# Swapping side chains on a minibinder for a DUF551 protein

The target is a DUF551 domain-containing protein from Pseudomonadaceae, possibly just one domain of it.

Target sequence: MSEWISVETALPSDEEGTVAVLTKENDVLTAWATYWSGARSDFACWTFPHPDDDDSVVTHWCRLPPLPKA

Starting minibinder: SIRIEILKKKFIEIIDEIIKKLEKEEKDDERTKYYIEDLKTLKELVKISKSKKDLKELLIRAVKIISRNKKVFKKMKSRLNKFHKKLEKNQ

In silico complex, binder last:
């Protein structure tokens, strides 16, 4: 099962795509990690589908379940 | 150190290129016009900026907007990274 991972321990790779995130306010949202360069080293920001969430501070993340098959 | 006005000019050029690329896609996606309007507002904020700190914050806001369009972000990523590094230098 997926476990919450602290952003201080690890960030998802560029290839992970959309993940669940936990914010400082204990909200659960979806977001993805955006990198300046390469998939591995140069974190820029968390990107949220909705701009209203752009000020959120992410503390933890976890992988989402695989998408349902059609 | 690099004059702030030179950095502002480069940033505006990058934003204009992003807008141009998004305009080519606007016909296919109604959300794209909202991204364009947000970037136009961001451009006006760049014009009145007075510090590298302001520009660094505006660059993150630009990345949050454009990274929602993965196709255009992929095309612009190298230029955005290059500009990010210029802002991080204390020249």
């Amino acid at each position: 099962m997926s476990e919450w991972i602290s952003v201080e321990t690890a960030l998802p790779s560029d290839e992970e795509g959309t993940v669940a995130v936990l914010t400082k306010e204990n909200d659960v949202l979806t977001a993805w990690a955006t990198y300046w360069s390469g998939a591995r080293s140069d974190f820029a920001c968390w990107t949220f589908p909705h701009p209203d969430d752009d000020d959120s501070v992410v503390t933890h993340w976890c992988r989402l379940p695989p998408l349902p098959k059609a | 150190s690099i004059r702030i006005e030179i950095l502002k000019k480069k940033f505006i050029e990058i934003i204009d290129e992003i807008i141009k690329k998004l305009e080519k896609e606007e016909k296919d996606d109604e959300r794209t016009k909202y991204y364009i309007e947000d970037l136009k507002t961001l451009k006006e904020l760049v014009k009145i900026s007075k510090s590298k700190k302001d520009l660094k914050e505006l660059l993150i806001r630009a990345v949050k907007i454009i990274s929602r369009n993965k196709k255009v972000f992929k095309k612009m990523k190298s230029r955005l990274n290059k500009f990010h590094k210029k802002l991080e230098k204390n020249q």

Every structure and every change in binding described here is a computational prediction, unconfirmed by measurement.

## Trial 1: R68L and H84M

Can two polar binder residues turn hydrophobic? R68 salt-bridges to target D54, hydrogen-bonds to the F48 backbone and rests on P51, while H84 lies against target W36 and hydrogen-bonds to it.

Predicted affinity decreases sharply, so the starting design remains the reference, the best design so far. No reliable bound structure emerges. The lost polar bonds are a plausible cause, but either swap could be responsible.

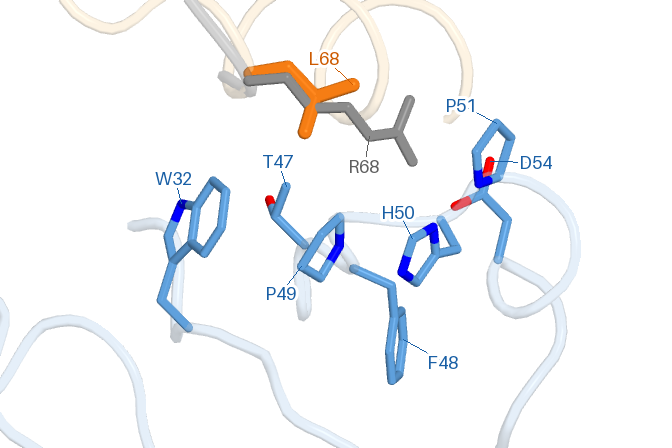
R68L near target F48, P51 and D54, with the old side chain gray, the new one orange and target residues blue. Each close-up shows one of several predicted models, with close polar atoms joined by dashes; a bond that most other predictions lack is treated as absent in the text.

## Trial 2: K70R and K77A

What do these helix 4 lysines contribute? K70 grazes target W32, and K77 forms a salt bridge with target D14.

The prediction hardly moves, and the reference stays. R70 finds no lasting partner and A77 only brushes target W36. Both the D14 bridge and one from binder K85 to target D42 disappear, suggesting that they are dispensable.

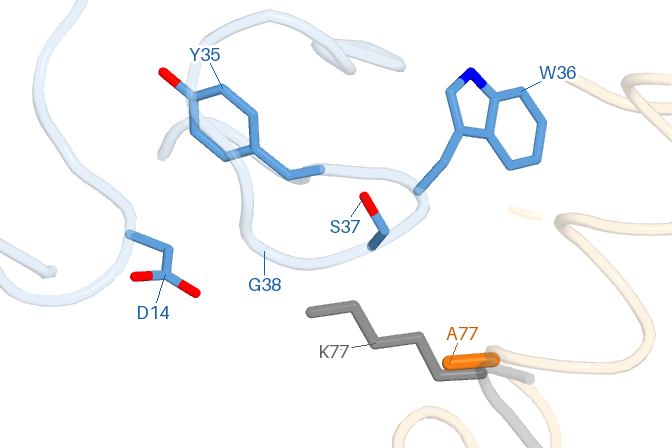
K77A with target D14 and W36.

## Trial 3: R31I and Y35D

Does helix 2 have something to offer? Neither binder R31 nor binder Y35 makes steady contact with the target.

The variant is a better predicted binder and becomes the reference, carrying both swaps forward. I31 and binder Y34 now rest on target P51, which D35 just reaches, while binder H84 loses its hydrogen bond and K85 its salt bridge. Covering the nonpolar proline ring probably helps, though the swaps cannot be credited separately.

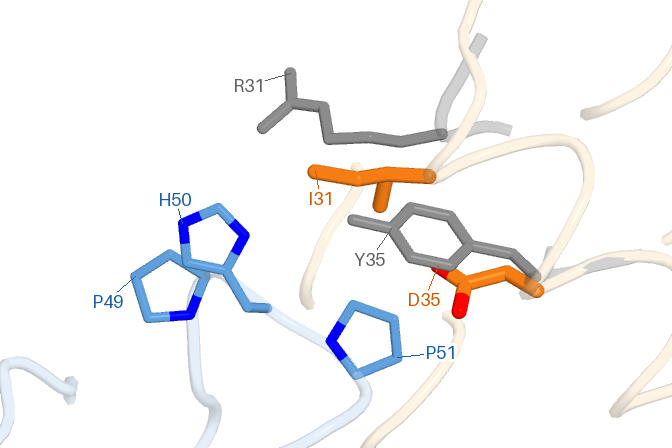
R31I and Y35D near target P49, H50 and P51, with the old binder laid onto the new pose.

## Trial 4: D38K

Binder D38 now sits close to target D54, another negative charge. Does reversing its charge matter?

Predicted affinity is essentially unchanged, and the swap is not kept. K38 makes no steady contact, and any repulsion it relieves was probably mild.

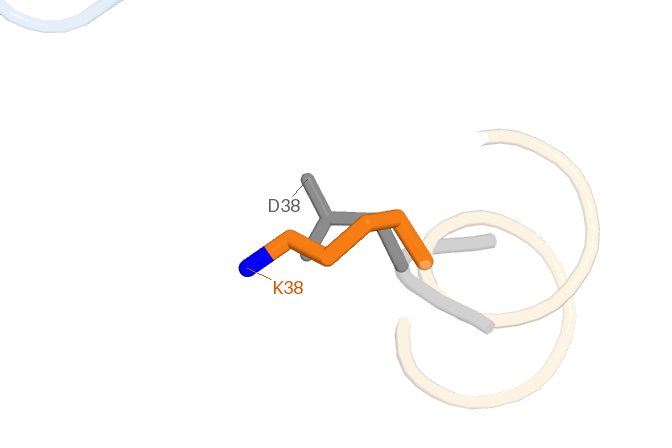
D38K, with no target residue close enough to draw.

## Trial 5: Y34L

Binder Y34 lies against target P51. Does that job need an aromatic ring?

Leucine comes out level in the prediction, so tyrosine stays. L34 also rests on P51, and binder I31 adds contact with target H50. An aliphatic surface apparently serves equally well.

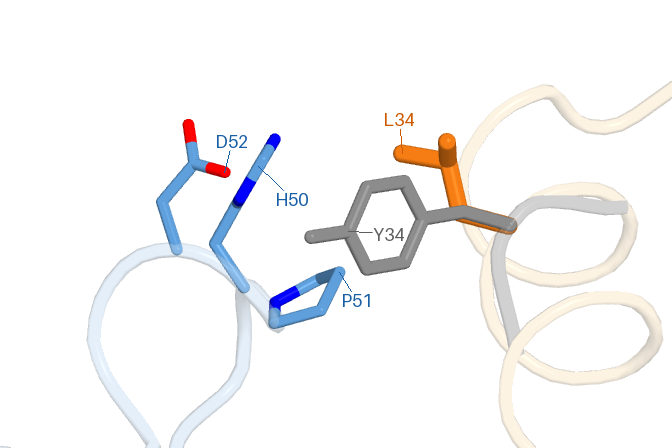
Y34L beside target H50, P51 and D52.

## Trial 6: V63K

Binder V63, on helix 3, presses against target W36. What does a long, charged side chain do there?

It is predicted to destabilize the complex and is dropped. K63 still touches W36 and hydrogen-bonds to the target A44 backbone, but binder L59 and I60 lose their packing on the tryptophan as F73 and K77 move onto it. The lysine seems to disrupt a hydrophobic cluster worth more than the new contacts.

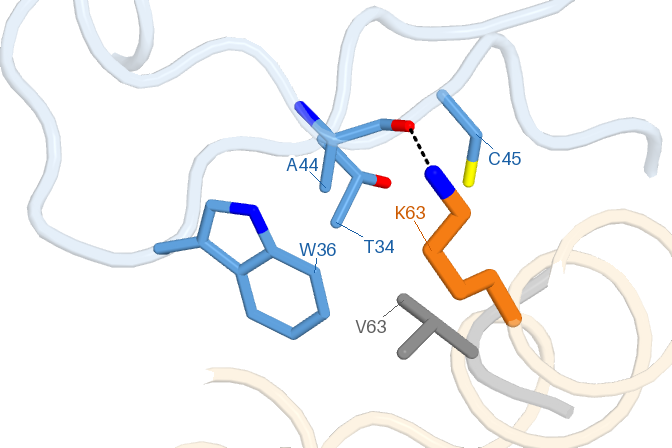
K63 replacing valine among target T34, W36, A44 and C45.

## Trial 7: K77M

In the current reference, binder K77 only skims target Y35 and W36. How does an uncharged replacement compare?

The prediction is much the same, and lysine remains. M77 skims the same residues, again suggesting that this charge matters little.

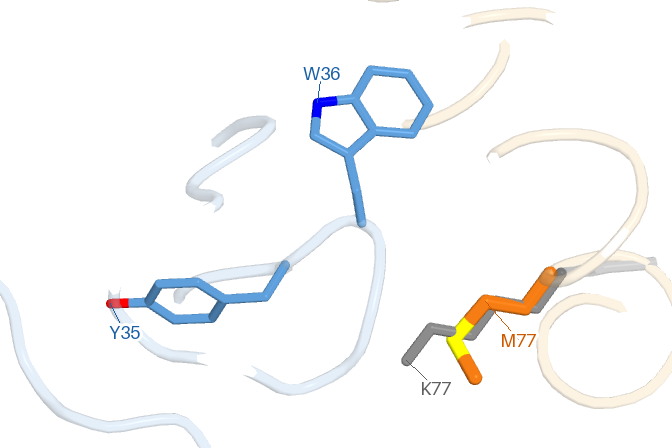
K77M next to target Y35 and W36.

## Trial 8: S67H

Binder S67 nestles against target T34 and T47, hydrogen-bonding to T47. How does a larger polar residue fare?

It comes out far behind in the prediction and is discarded. H67 still touches both threonines, but hydrogen-bonds to target W32 and T34 instead of T47, and binder F73 loses contact with T34. The ring is probably too bulky for a site that suits serine.

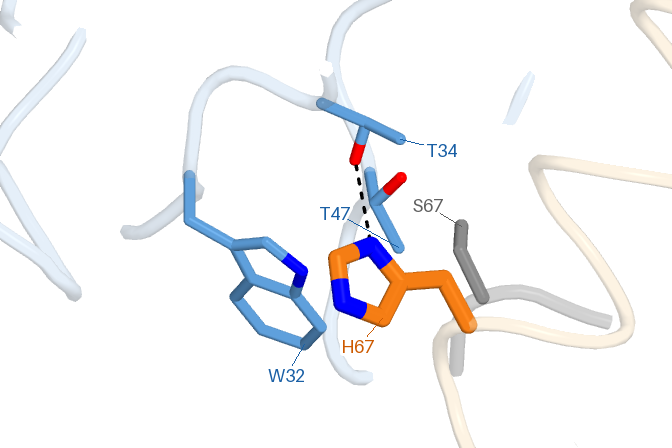
S67H with target W32, T34 and T47.

## Trial 9: K64R and F73D

Binder K64 lies along target C45 and D54, bonding to the D54 backbone, while F73 covers target T34. What happens with arginine and aspartate?

The pair makes a much poorer predicted binder and is set aside. R64 bonds to the target W46 backbone instead, D73 has no steady partner, and binder I31 and Y34 come off P51. Losing the phenylalanine's packing may be costly, but arginine could also be shifting the interface.

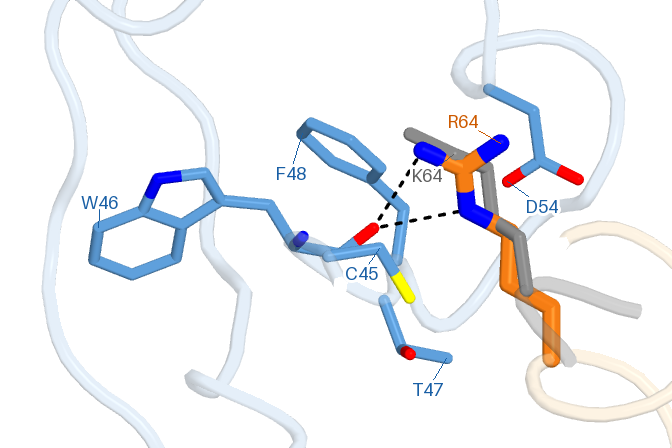
K64R near target C45, W46, T47 and D54.

## Trial 10: K64Q

What about a neutral amide in place of binder K64, with its contacts to target C45 and D54?

Predicted affinity increases, and the Q64 design becomes the reference. Glutamine keeps those contacts and hydrogen-bonds to the backbones of both target W46 and D54. Binder R61 gains a salt bridge with D54, although I60 loosens from W36. The amide can both donate and accept hydrogen bonds, which likely suits this exposed backbone.

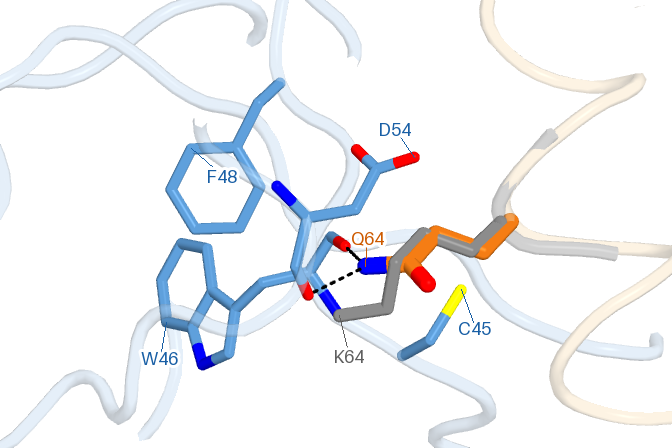
K64Q with target C45, W46, F48 and D54.

## Trial 11: Y34K

Can a charged residue stand in for binder Y34 against target P51?

The two designs are about even in the prediction, and the reference holds. K34 still rests on the proline, presumably through the hydrocarbon part of its side chain.

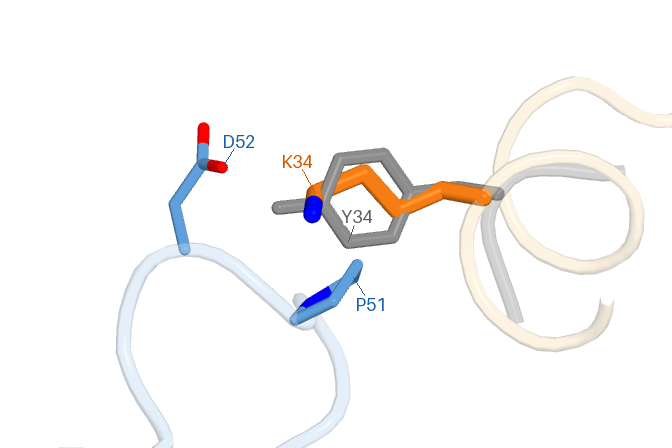
Y34K beside target P51 and D52.

## Trial 12: I60A

Binder I60 now makes only glancing contact with target W36, A44 and C45. Does its bulk matter?

Alanine comes out behind in the prediction, so isoleucine stays. A60 has no steady target contact, suggesting that even loose hydrophobic filling is useful here.

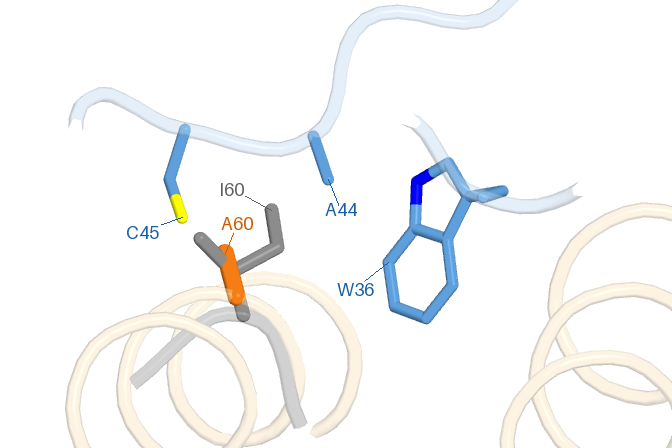
I60A near target W36, A44 and C45.

## Trial 13: L59V

Binder L59 leans on target W36. What is the effect of shortening it?

The result is a poorer predicted binder and is not retained. V59 still touches W36, as does binder K77 now, while K70 loses the packing it has on target W32 in the reference. Valine probably fits the tryptophan less snugly, though the contacts alone do not establish this.

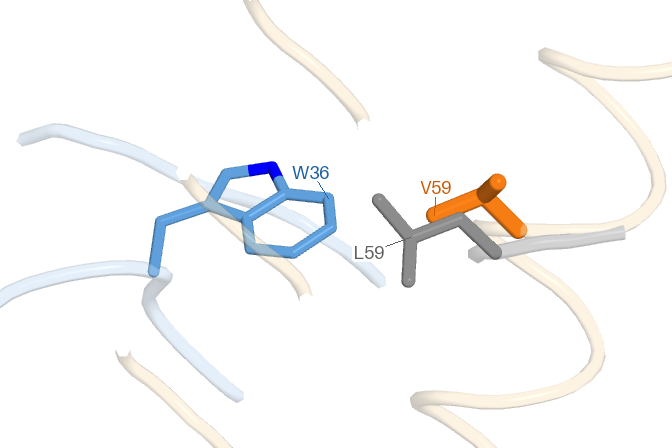
L59V against target W36.

## Trial 14: I60V and S67D

What if binder I60, at the edge of target W36, shrinks while S67, bonded to target T47, becomes acidic?

Predicted affinity decreases steeply, and neither swap is kept. No dependable complex is modelled. A charge crowded against the target's threonines could be unfavorable, but the smaller residue at 60 may contribute too.

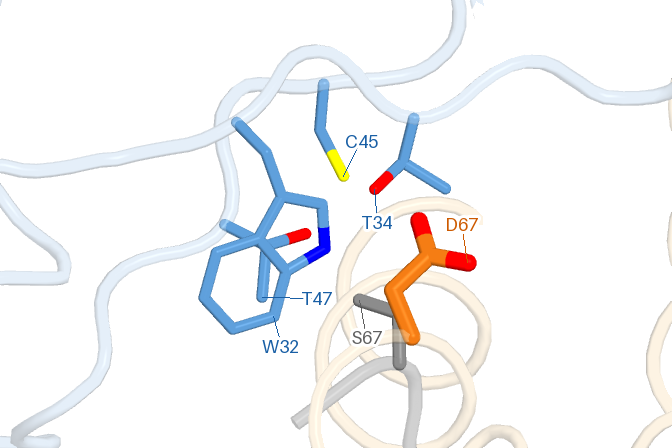
S67D near target T34 and T47, with the variant laid onto the earlier design's pose.

## Trial 15: I31V

Binder I31 touches target H50 and P51. Does its extra carbon over valine count?

Predicted affinity holds about steady, and I31 stays. V31 keeps P51 but loses H50, so the proline is probably the contact that matters more.

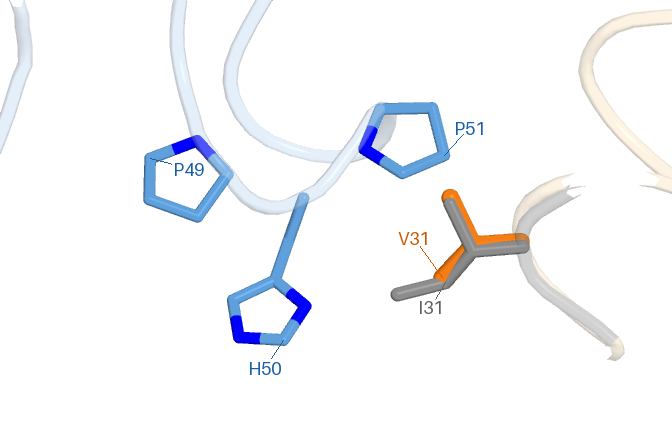
I31V with target P49, H50 and P51.

## Trial 16: I60E and K70Y

Binder I60 borders target W36, A44 and C45, and K70 rests on target W32. How do an acid and an aromatic compare?

Together they are predicted to destabilize the complex greatly, and both are dropped. E60 grazes W36 and C45, Y70 finds no steady partner, and binder S67 loses its bond to target T47. Charge beside a hydrophobic patch is one possible cause, and lost W32 packing is another.

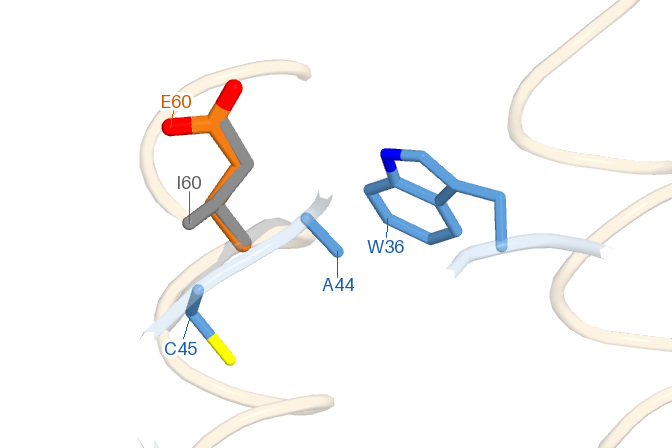
I60E near target W36, A44 and C45.

## Trial 17: L80N

Binder L80, on helix 4, has only marginal contact with target W36. Can it be polar?

Asparagine falls far behind in the prediction, so leucine remains. No trustworthy bound structure results. The slight contact cannot explain so large an effect; perhaps L80 supports the binder's own helical core.

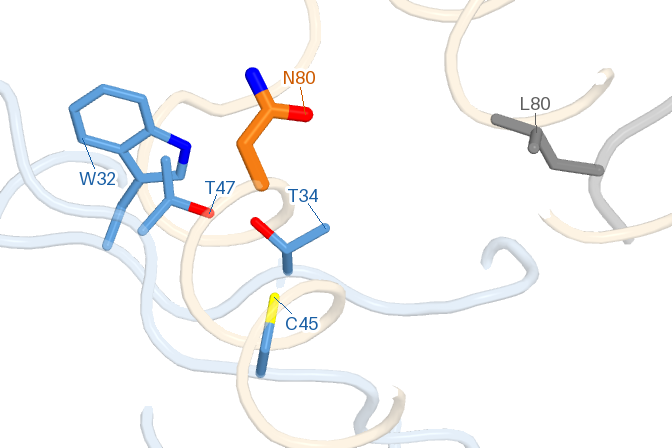
L80N with target W32, T34, C45 and T47, the variant laid onto the earlier design's pose.

## Trial 18: E17D and Y34K

Binder E17, on helix 1, has no steady target contact, whereas Y34 rests on target P51. What does changing both do?

The prediction shows no real difference, leaving the reference in place. D17 also lacks a partner, K34 again covers P51, and binder I60 regains packing on target W36. Both positions appear tolerant of these swaps.

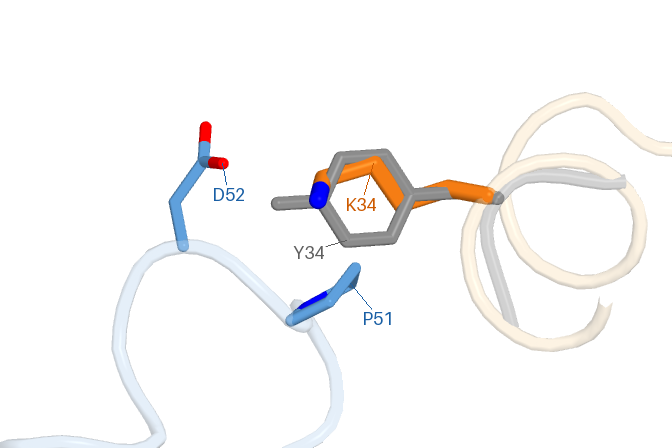
Y34K next to target P51 and D52.

## Trial 19: Q64N and K70E

Binder Q64 bonds to the target W46 and D54 backbones, and K70 lies on target W32. What follows from a shorter amide and a reversed charge?

The variant is a far poorer predicted binder and is not adopted. N64 keeps the W46 bond but loses the one to D54, E70 only brushes W32, and binder R61 stops packing against D54. Asparagine may be too short, or glutamate may be ill suited to this acidic target; the trial cannot separate them.

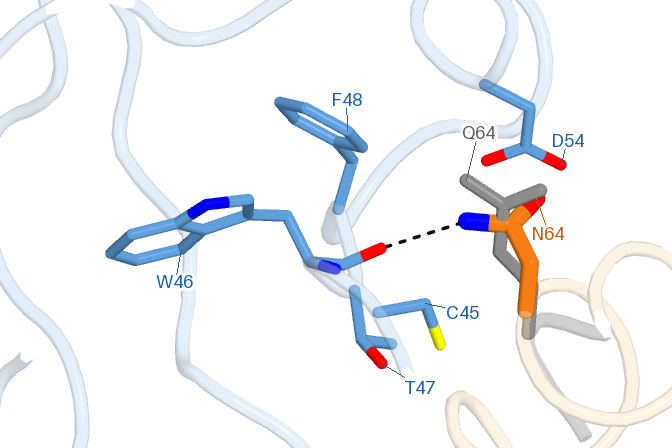
Q64N with target C45, W46, T47, F48 and D54.

## The best design

The trial 10 design, carrying R31I, Y35D and K64Q, is the best overall and a far better predicted binder than the start.

Final sequence: SIRIEILKKKFIEIIDEIIKKLEKEEKDDEITKYDIEDLKTLKELVKISKSKKDLKELLIRAVQIISRNKKVFKKMKSRLNKFHKKLEKNQ

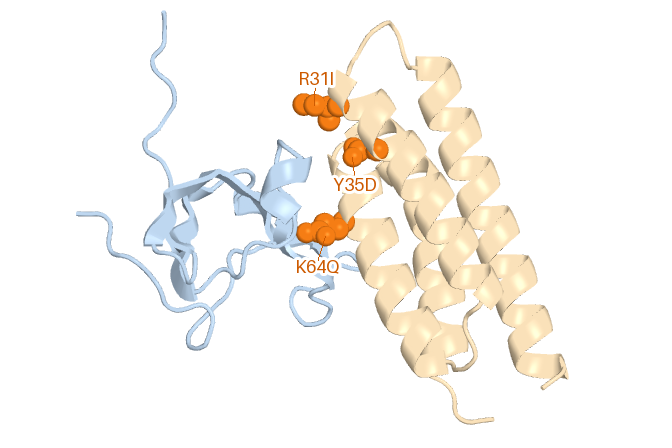
The whole final complex, with the target pale blue, the binder pale orange and side chains that differ from the start as orange spheres.

## What this target wants

The predictions favor hydrophobic cover for target W36 from binder L59 and V63, with I60 alongside. Avoid shrinking 59 or 60, or putting lysine at 63. Keep L80 too, despite its slight contact.

Against target T34 and T47, they favor a small hydrogen-bonding serine at binder position 67 over bulky histidine. At 64, glutamine is preferred to lysine, bonding to the target W46 and D54 backbones while binder R61 and R68 pair with the D54 charge.

Target P51 appears to want nonpolar surface but is flexible about its source: isoleucine or valine at binder position 31, and tyrosine, leucine or lysine at 34.

Binder R68, F73 and H84 are worth retaining, as is a positive residue at 70, although the evidence comes only from paired swaps. Changing the charge at 38 or 77 makes little predicted difference.